# Minibinder variants against a VapC family toxin

The target is a type II toxin-antitoxin system VapC family toxin from Brevundimonas sp.

Target sequence: MSTIILDSNVLLWWMAGEDRLLRTGWIERIDTQPGMSLSVVSPWELWVRVGTGKLVLPPAFDRVLAEARFDLLPISVADGRRAGLLPLLHKDPFDRMIIAQALNRDATVVTGDKDFAQYGVRTILV

Starting binder: MELSEKQNELVDALVERRVNGEKVPPDEFVIMVMEVLRSDSNGGRPLSEDEAAKLFFLAAREFRERLAERRAELARQ

Predicted structure:
Amino acid sequence: MSTIILDSNVLLWWMAGEDRLLRTGWIERIDTQPGMSLSVVSPWELWVRVGTGKLVLPPAFDRVLAEARFDLLPISVADGRRAGLLPLLHKDPFDRMIIAQALNRDATVVTGDKDFAQYGVRTILV
Amino acid sequence: MELSEKQNELVDALVERRVNGEKVPPDEFVIMVMEVLRSDSNGGRPLSEDEAAKLFFLAAREFRERLAERRAELARQ
Repeated sequence: MSTIILDSNVLLWWMAGEDRLLRTGWIERIDTQPGMSLSVVSPWELWVRVGTGKLVLPPAFDRVLAEARFDLLPISVADGRRAGLLPLLHKDPFDRMIIAQALNRDATVVTGDKDFAQYGVRTILV
Repeated sequence: MELSEKQNELVDALVERRVNGEKVPPDEFVIMVMEVLRSDSNGGRPLSEDEAAKLFFLAAREFRERLAERRAELARQ
């Protein structure tokens, strides 16, 4: 079973029941099926957006994630090396880390960003 | 843990707003769900952080589930 990693926007869309994610069936899969992974980078990115005034999250957001029972992926030294050495096709450091983590684990990323596939990472485009 | 009758009504109202075309960005969604949680518990004590997180997760999950059901109903009409 390959690892499935949700990118940061898919996490937000799942929480909000966004139609683009609902139409794909992924909201139901996330709510009913085990084995969804989330990089620790995603809460970091989202809290940066809160800190810059671009997003509101509940104060205990990490506990909300714990209730969802995602498998949280830490950042390894190897993840950091790969992320830093990715070709400069995608500049967002949070996305580069998710891509690196996926490549290092031969994982699939659920994302709305078609540019992830440029790195040879397996994607499910939503 | 379960949503109260009032909280269930507010979740259903959020579902109807969504199916009627209201766009709700994710951050505004969080604010709306927090208002649902606060509206029923306001006659009682403040929620702890653990209680708020559990109710938020439950309300958000109920919203997602009911939205999917409601859209399926509308698609059959």

All structures here are modeled, so every effect on binding is a prediction rather than a measurement.

## Binder helices 2 and 3

Bearing the Ala53 to Gly swap, the binder is predicted to bind the target much more strongly. The starting design has no reliable placement on the target, whereas this variant docks with Gly53, on helix 3, grazing target Val64. So light a contact does not explain the gain. The variant becomes the working design.

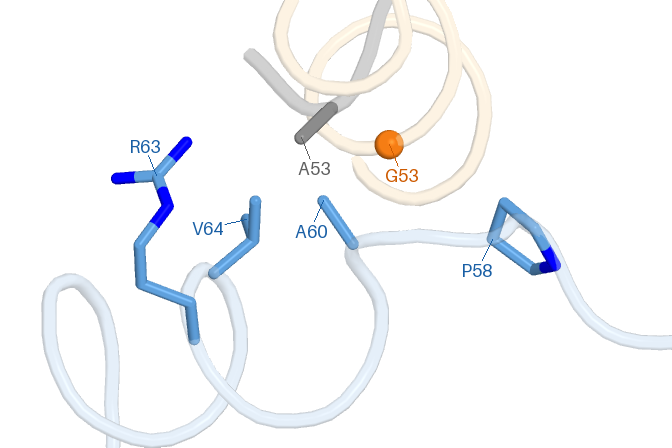
Ala53 to Gly near target Pro58, Ala60, Arg63 and Val64, with the old side chain gray, the new one orange and target residues blue. In every panel, a dashed line is a polar contact in that particular model; a bond that most other predictions lack is treated as absent in the text.

Swapping Val30 to Ser on helix 2 pushes predicted binding sharply downward. Valine packs against target Met15 and Leu57; serine instead meets Leu55 and hydrogen-bonds to the Val56 backbone. Binder Phe56 also leaves target Met15, and binder Leu67 leaves target Leu22. A small polar group seems a poor substitute for valine among these hydrophobic residues, and Val30 stays.

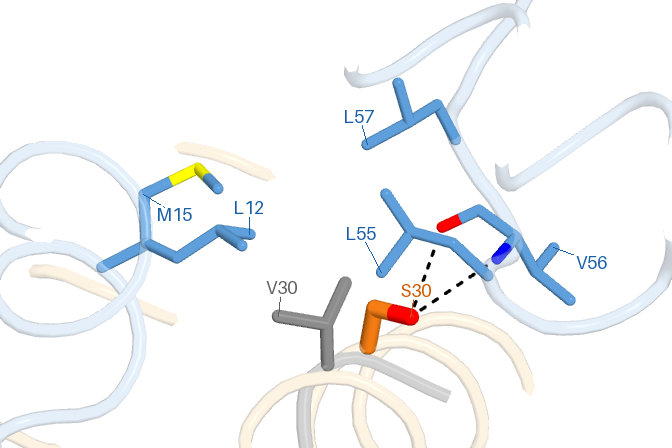
Val30 to Ser beside target Met15, Leu55, Val56 and Leu57.

With Lys54 to Met and Leu67 to Lys on helix 3, engagement with the target likely fades greatly. Position 54 only brushes the target with either side chain. Lys67 trades packing on target Leu22 for a salt bridge to Asp19 and a hydrogen bond to the Gly17 backbone, which binder Arg18 no longer bonds. Lysine may be displacing Arg18, though the swaps are not tested separately. Neither is kept.

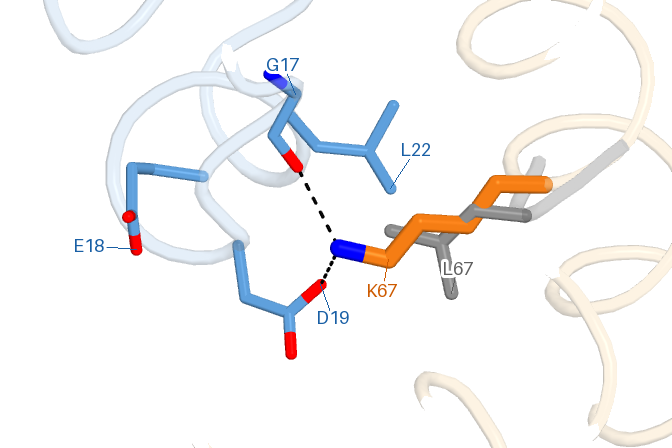
Leu67 to Lys near target Gly17, Asp19 and Leu22.

The variant combining Val30 to Ser with Glu49 to Asp shows a large loss of predicted affinity. Ser30 again exchanges packing on target Met15 and Leu57 for a bond to the Val56 backbone, while position 49 rests on target Pro59 as before. Serine is the likely cause, since it produces a similar drop alone. The working design is unchanged.

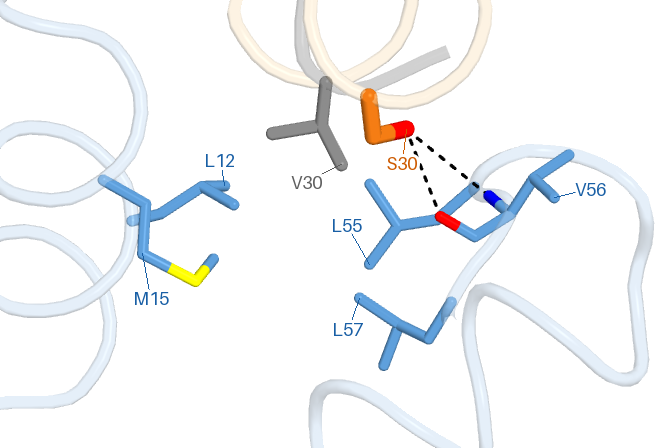
Val30 to Ser, from the paired variant, beside target Met15, Val56 and Leu57.

Bearing Asp27 to Glu and Ala60 to Ser, the binder is expected to bind more strongly. On helix 2, the longer Glu27 keeps target Leu55, adds Leu12 and forms a salt bridge with Arg49. On helix 3, Ser60 turns a glancing contact with target Met15 into a hydrogen bond to its backbone. Binder Ile31 also gains target Leu55. Either new polar interaction could contribute, and both swaps enter the working design.

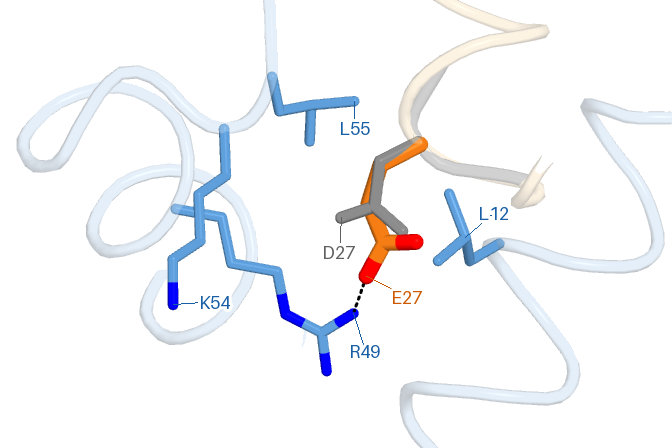
Asp27 to Glu near target Leu12, Arg49 and Leu55.

Together, Ile31 to Ala and Phe57 to Tyr push predicted binding downward. Ile31 packs on target Leu55 and Val56, but alanine holds no lasting contact. Tyr57 keeps target Trp14 and Val64 while exchanging Phe61 and Leu65 for Glu67 and Ala68, perhaps because its hydroxyl prefers more polar surroundings. Lost hydrophobic packing at either position could account for the decline, and neither swap is retained.

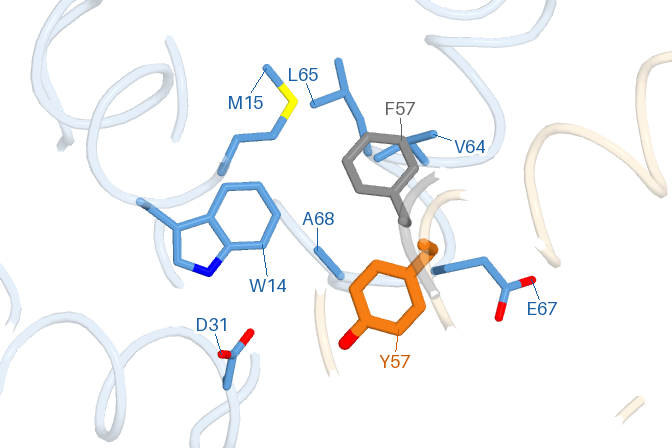
Phe57 to Tyr among target Trp14, Val64, Leu65, Glu67 and Ala68.

## Around target Trp14, Asp19 and Pro59

With Arg18 to Ile, Asp50 to Gln, Phe56 to Asn and Arg71 to Trp, engagement likely falls steeply. No reliable binding arrangement emerges. In the working design, Arg18 on helix 1 bonds to the backbone of target Ala16 and Gly17, and Phe56 packs on target Met15, Pro58 and Phe61. Binder Asp50 and Arg71 form salt bridges with target Arg63 and Asp19, respectively. The swaps remove all this chemistry at once, so none can be singled out, and all are discarded.

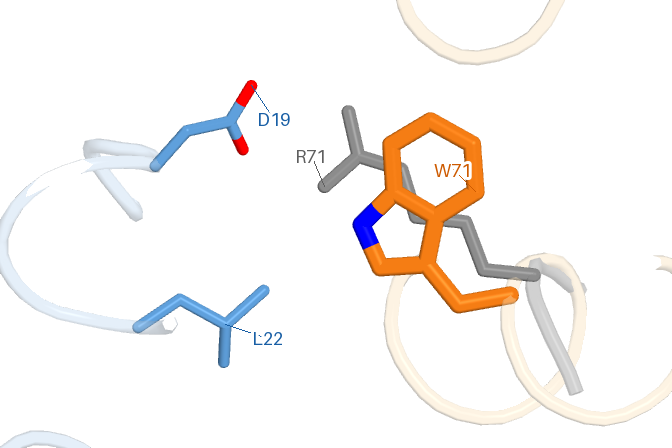
Arg71 to Trp near target Asp19 and Leu22, with the variant laid onto the working design's pose.

The variant carrying Glu9 to Arg, Glu49 to Asp, Ala52 to Gln and Ala68 to Ile gains predicted affinity. Position 9 has no persistent contact either way, and position 49 stays on target Pro59. The larger helix 3 residues reach further than the alanines: Gln52 packs on target Pro59, and Ile68 on Leu22. Binder Arg18 adds a salt bridge to target Glu18, and binder Arg64 a hydrogen bond to the target's Trp14 backbone, although binder Val30 loses target Met15 and binder Phe56 loses target Phe61. Broader coverage may explain the gain, but no swap is isolated. All four join the working design.

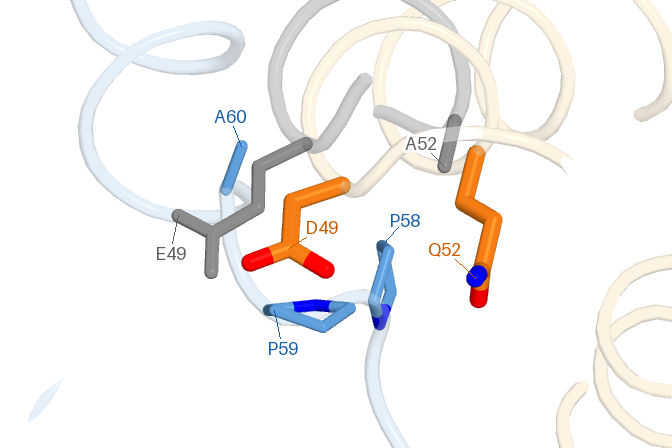
Glu49 to Asp and Ala52 to Gln beside target Pro58, Pro59 and Ala60.

Bearing Arg38 to Leu and Arg64 to Ala, the binder is predicted to bind less strongly. Arg38 only skims target Val56, so little is lost there. Arg64, on helix 3, bonds to the target's Trp14 backbone, packs on Trp14, Gly17 and Ile27, and forms a salt bridge with Asp31. Alanine keeps just a trace of the Ile27 contact. Binder Arg61 takes over at target Trp14, apparently without compensating fully. Position 64 is the more plausible cause, and both arginines stay.

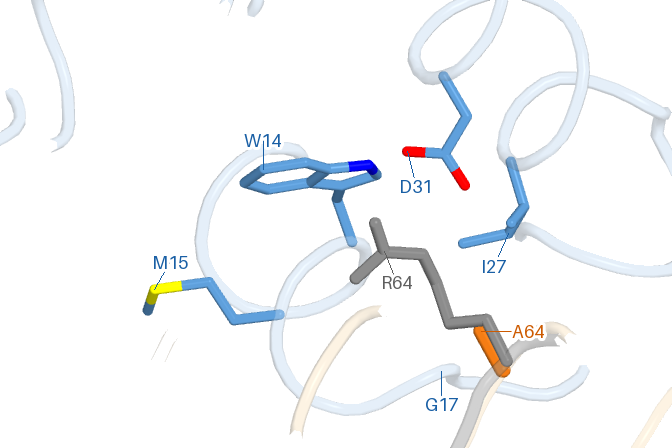
Arg64 to Ala near target Trp14, Gly17, Ile27 and Asp31.

Combining Arg18 to Gln, Gln52 to Asp, Phe56 to Arg and Arg64 to Tyr drives predicted binding far downward. The variant cannot be placed with confidence. It removes the positive charges that pair with target Glu18, Asp19 and Asp31, and puts charges where the binder packs on target Met15, Pro58 and Pro59. Any of these changes could matter, and none is adopted.

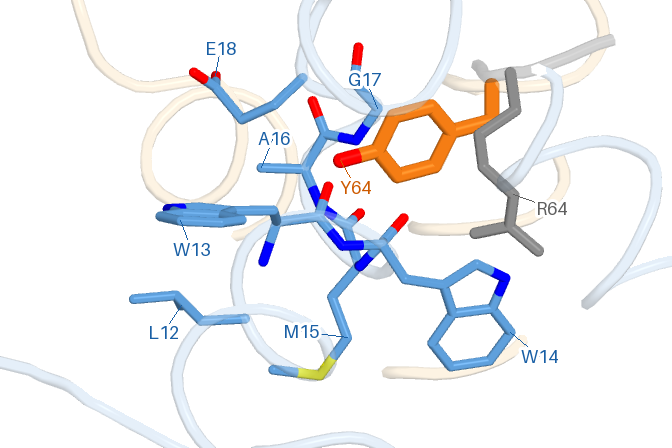
Arg64 to Tyr near target Trp14, Met15, Gly17 and Glu18, with the variant laid onto the working design's pose.

## Around target Arg49, Leu55 and Pro58

With Glu27 to Asp, Met34 to Ala, Arg38 to Tyr and Arg71 to Gln, engagement likely weakens considerably. The shorter Asp27 loses target Arg49 and Leu12 and bonds to the Val56 backbone instead. Ala34 keeps target Pro58 but gives up Val56 and Leu57, and Tyr38 makes no steady contact. Neutral Gln71 cannot form the salt bridge to target Asp19. Binder Val30 and Ile31 also leave target Leu55, suggesting that helix 2 loosens. The working design stands.

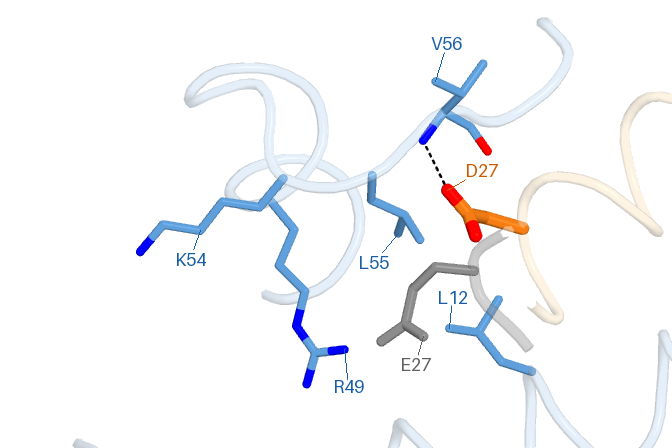
Glu27 to Asp near target Leu12, Arg49, Leu55 and Val56.

The variant with Glu27 to Trp, Asp49 to Leu, Phe56 to Met and Ser60 to Ile suffers a large predicted loss of affinity. Trp27 keeps target Leu55 but loses Leu12 and the Arg49 salt bridge. Met56 shifts from target Met15 to Val64, and Ile60 packs on Met15 but has no hydroxyl to bond its backbone. Leu49 extends its contact from target Pro59 to Ala60 and Arg63. The added hydrophobic bulk apparently cannot replace the specific contacts lost, and the set is dropped.

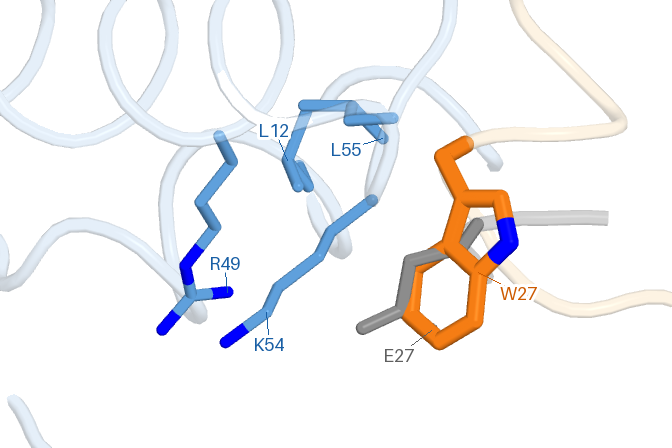
Glu27 to Trp near target Leu12, Arg49 and Leu55.

Bearing only Phe56 to His, the binder is predicted to bind much less strongly. Histidine keeps target Pro58 but trades Met15 for Val64. Elsewhere, binder Arg18 loses its salt bridges to target Glu18 and Asp19, and binder Glu27 leaves target Leu12. This site appears to need a large nonpolar ring, with the smaller, polar one disturbing the wider interface. Phe56 stays.

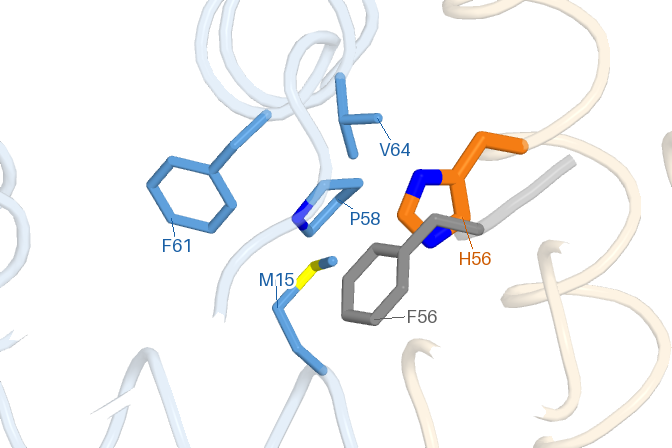
Phe56 to His among target Met15, Pro58, Phe61 and Val64.

Taken together, Arg18 to Glu, Glu27 to Thr, Met34 to Gly and Arg64 to Glu push predicted binding steeply downward. No dependable pose results. Acids replace the arginines that pair with target Glu18, Asp19 and Asp31, probably turning attraction into repulsion. Threonine cannot form the salt bridge to target Arg49, and glycine has no side chain to cover Val56, Leu57 and Pro58. The effects cannot be separated, and no swap is kept.

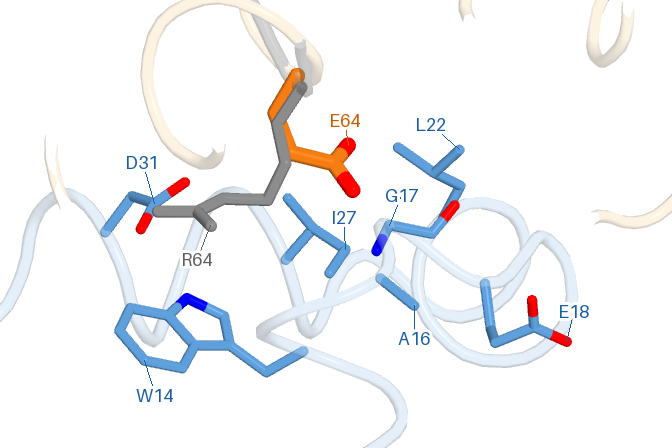
Arg64 to Glu near target Trp14, Gly17, Ile27 and Asp31, with the variant laid onto the working design's pose.

## Around target Leu12, Ala16 and Val64

The Phe29 to His variant's engagement with the target likely remains about steady. Either ring packs on target Ala16, and small gains and losses elsewhere seem to balance. This limited helix 2 contact appears to tolerate a more polar ring. With no clear advantage for histidine, Phe29 remains.

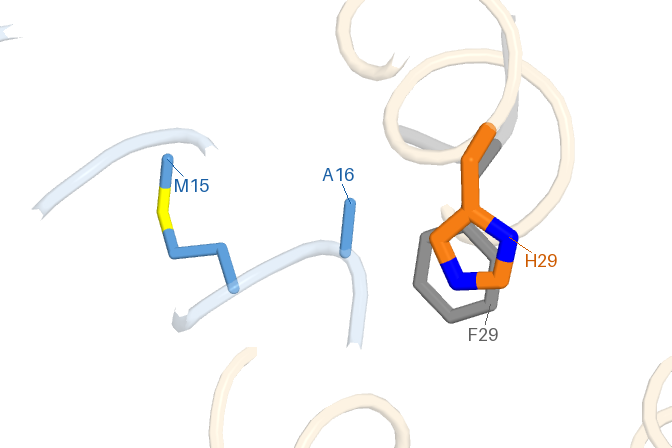
Phe29 to His beside target Met15 and Ala16.

For the Glu27 to Leu variant, the prediction is a loss of affinity. Leucine keeps target Leu12 and Leu55 and even packs on Arg49, but cannot form a salt bridge with it. Binder Arg18 also loses its salt bridges to target Glu18 and Asp19. Since local packing survives, the result suggests that glutamate's charge matters as well as its reach. Glu27 is retained.

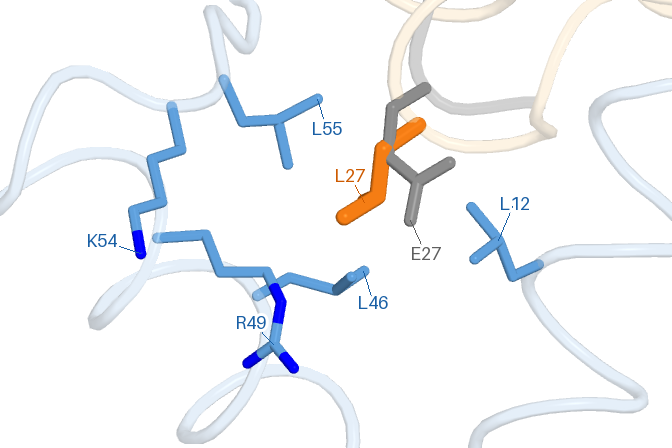
Glu27 to Leu near target Leu12, Arg49 and Leu55.

Bearing Arg38 to Asn, Gly53 to Ala, Lys54 to Arg and Phe57 to Ala, the binder is predicted to bind with roughly unchanged strength. Asn38 has no stable contact, and Arg54 lies against the like-charged target Arg63. Ala57 gives up target Trp14, Met15, Phe61 and Leu65, keeping Val64 and adding Glu67, while Ala53 packs on target Pro58, Ala60 and Arg63. The contacts do not readily explain the parity. One possibility is that removing the ring lets helix 3 settle differently and accommodate alanine at 53. The working design is unchanged.

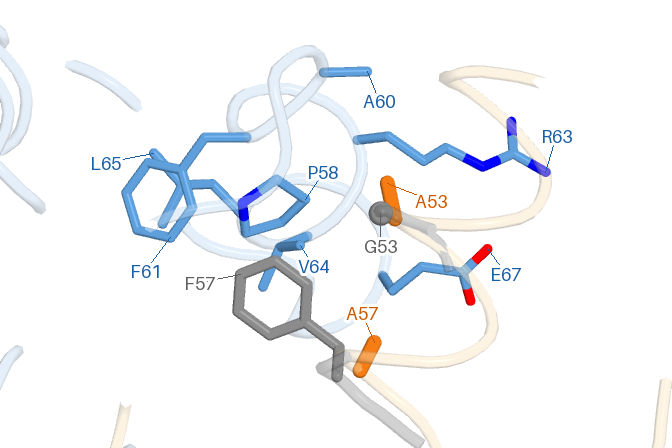
Phe57 to Ala and Gly53 to Ala near target Pro58, Phe61, Arg63, Val64 and Leu65.

Swapping Pro26 to Glu on helix 2 sends predicted binding sharply downward. Proline packs on target Leu12, Trp13 and Glu18. Glutamate keeps Leu12 and Trp13 and hydrogen-bonds to the latter, but brings its negative charge close to target Glu18, which loses its salt bridge to binder Arg18. Repulsion, and perhaps the loss of proline's rigidity, may outweigh the new bond. Pro26 stays.

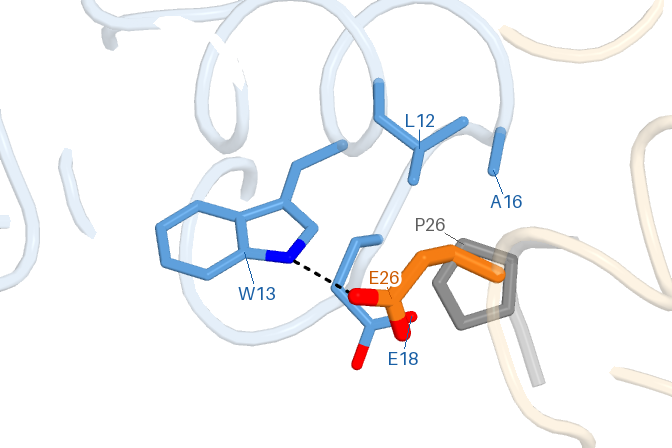
Pro26 to Glu beside target Leu12, Trp13 and Glu18.

## The complete interface

The best design carries Glu9 to Arg, Asp27 to Glu, Glu49 to Asp, Ala52 to Gln, Ala53 to Gly, Ala60 to Ser and Ala68 to Ile. It has a confidently modeled interface and is predicted to bind far more strongly than the start.

Final binder: MELSEKQNRLVDALVERRVNGEKVPPEEFVIMVMEVLRSDSNGGRPLSDDEQGKLFFLASREFRERLIERRAELARQ

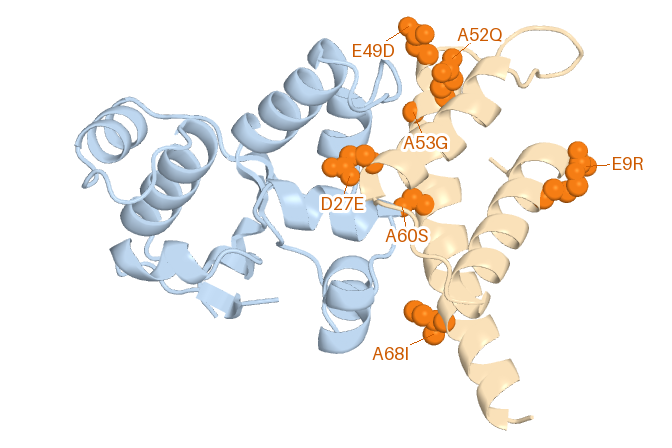
The final complex, with the target pale blue, the binder pale orange and side chains that differ from the start as orange spheres.

The predictions favor nonpolar side chains over the target's Met15 and its Leu55 to Pro58 loop. Single swaps support binder Val30 and Phe56, and combined swaps are consistent with keeping Ile31 and Met34. Glu27 supplies a long acid for target Arg49, and Pro26 an uncharged ring beside target Trp13 and Glu18.

Evidence from grouped swaps also favors arginines at binder positions 18, 64 and 71, facing target Glu18, Asp19 and Asp31. It likewise supports Ser60 at the target's Met15 backbone, Gln52 on target Pro59, and Leu67 and Ile68 on target Leu22. Gly53 is favored alongside Phe57, although alanines at both are tolerated in one combination, and position 29 accepts histidine.

The changes to avoid, by these predictions, are polar residues at binder positions 30 and 56, an acid at 26, a shortened or uncharged side chain at 27, and loss of the positive charges facing the target's acids.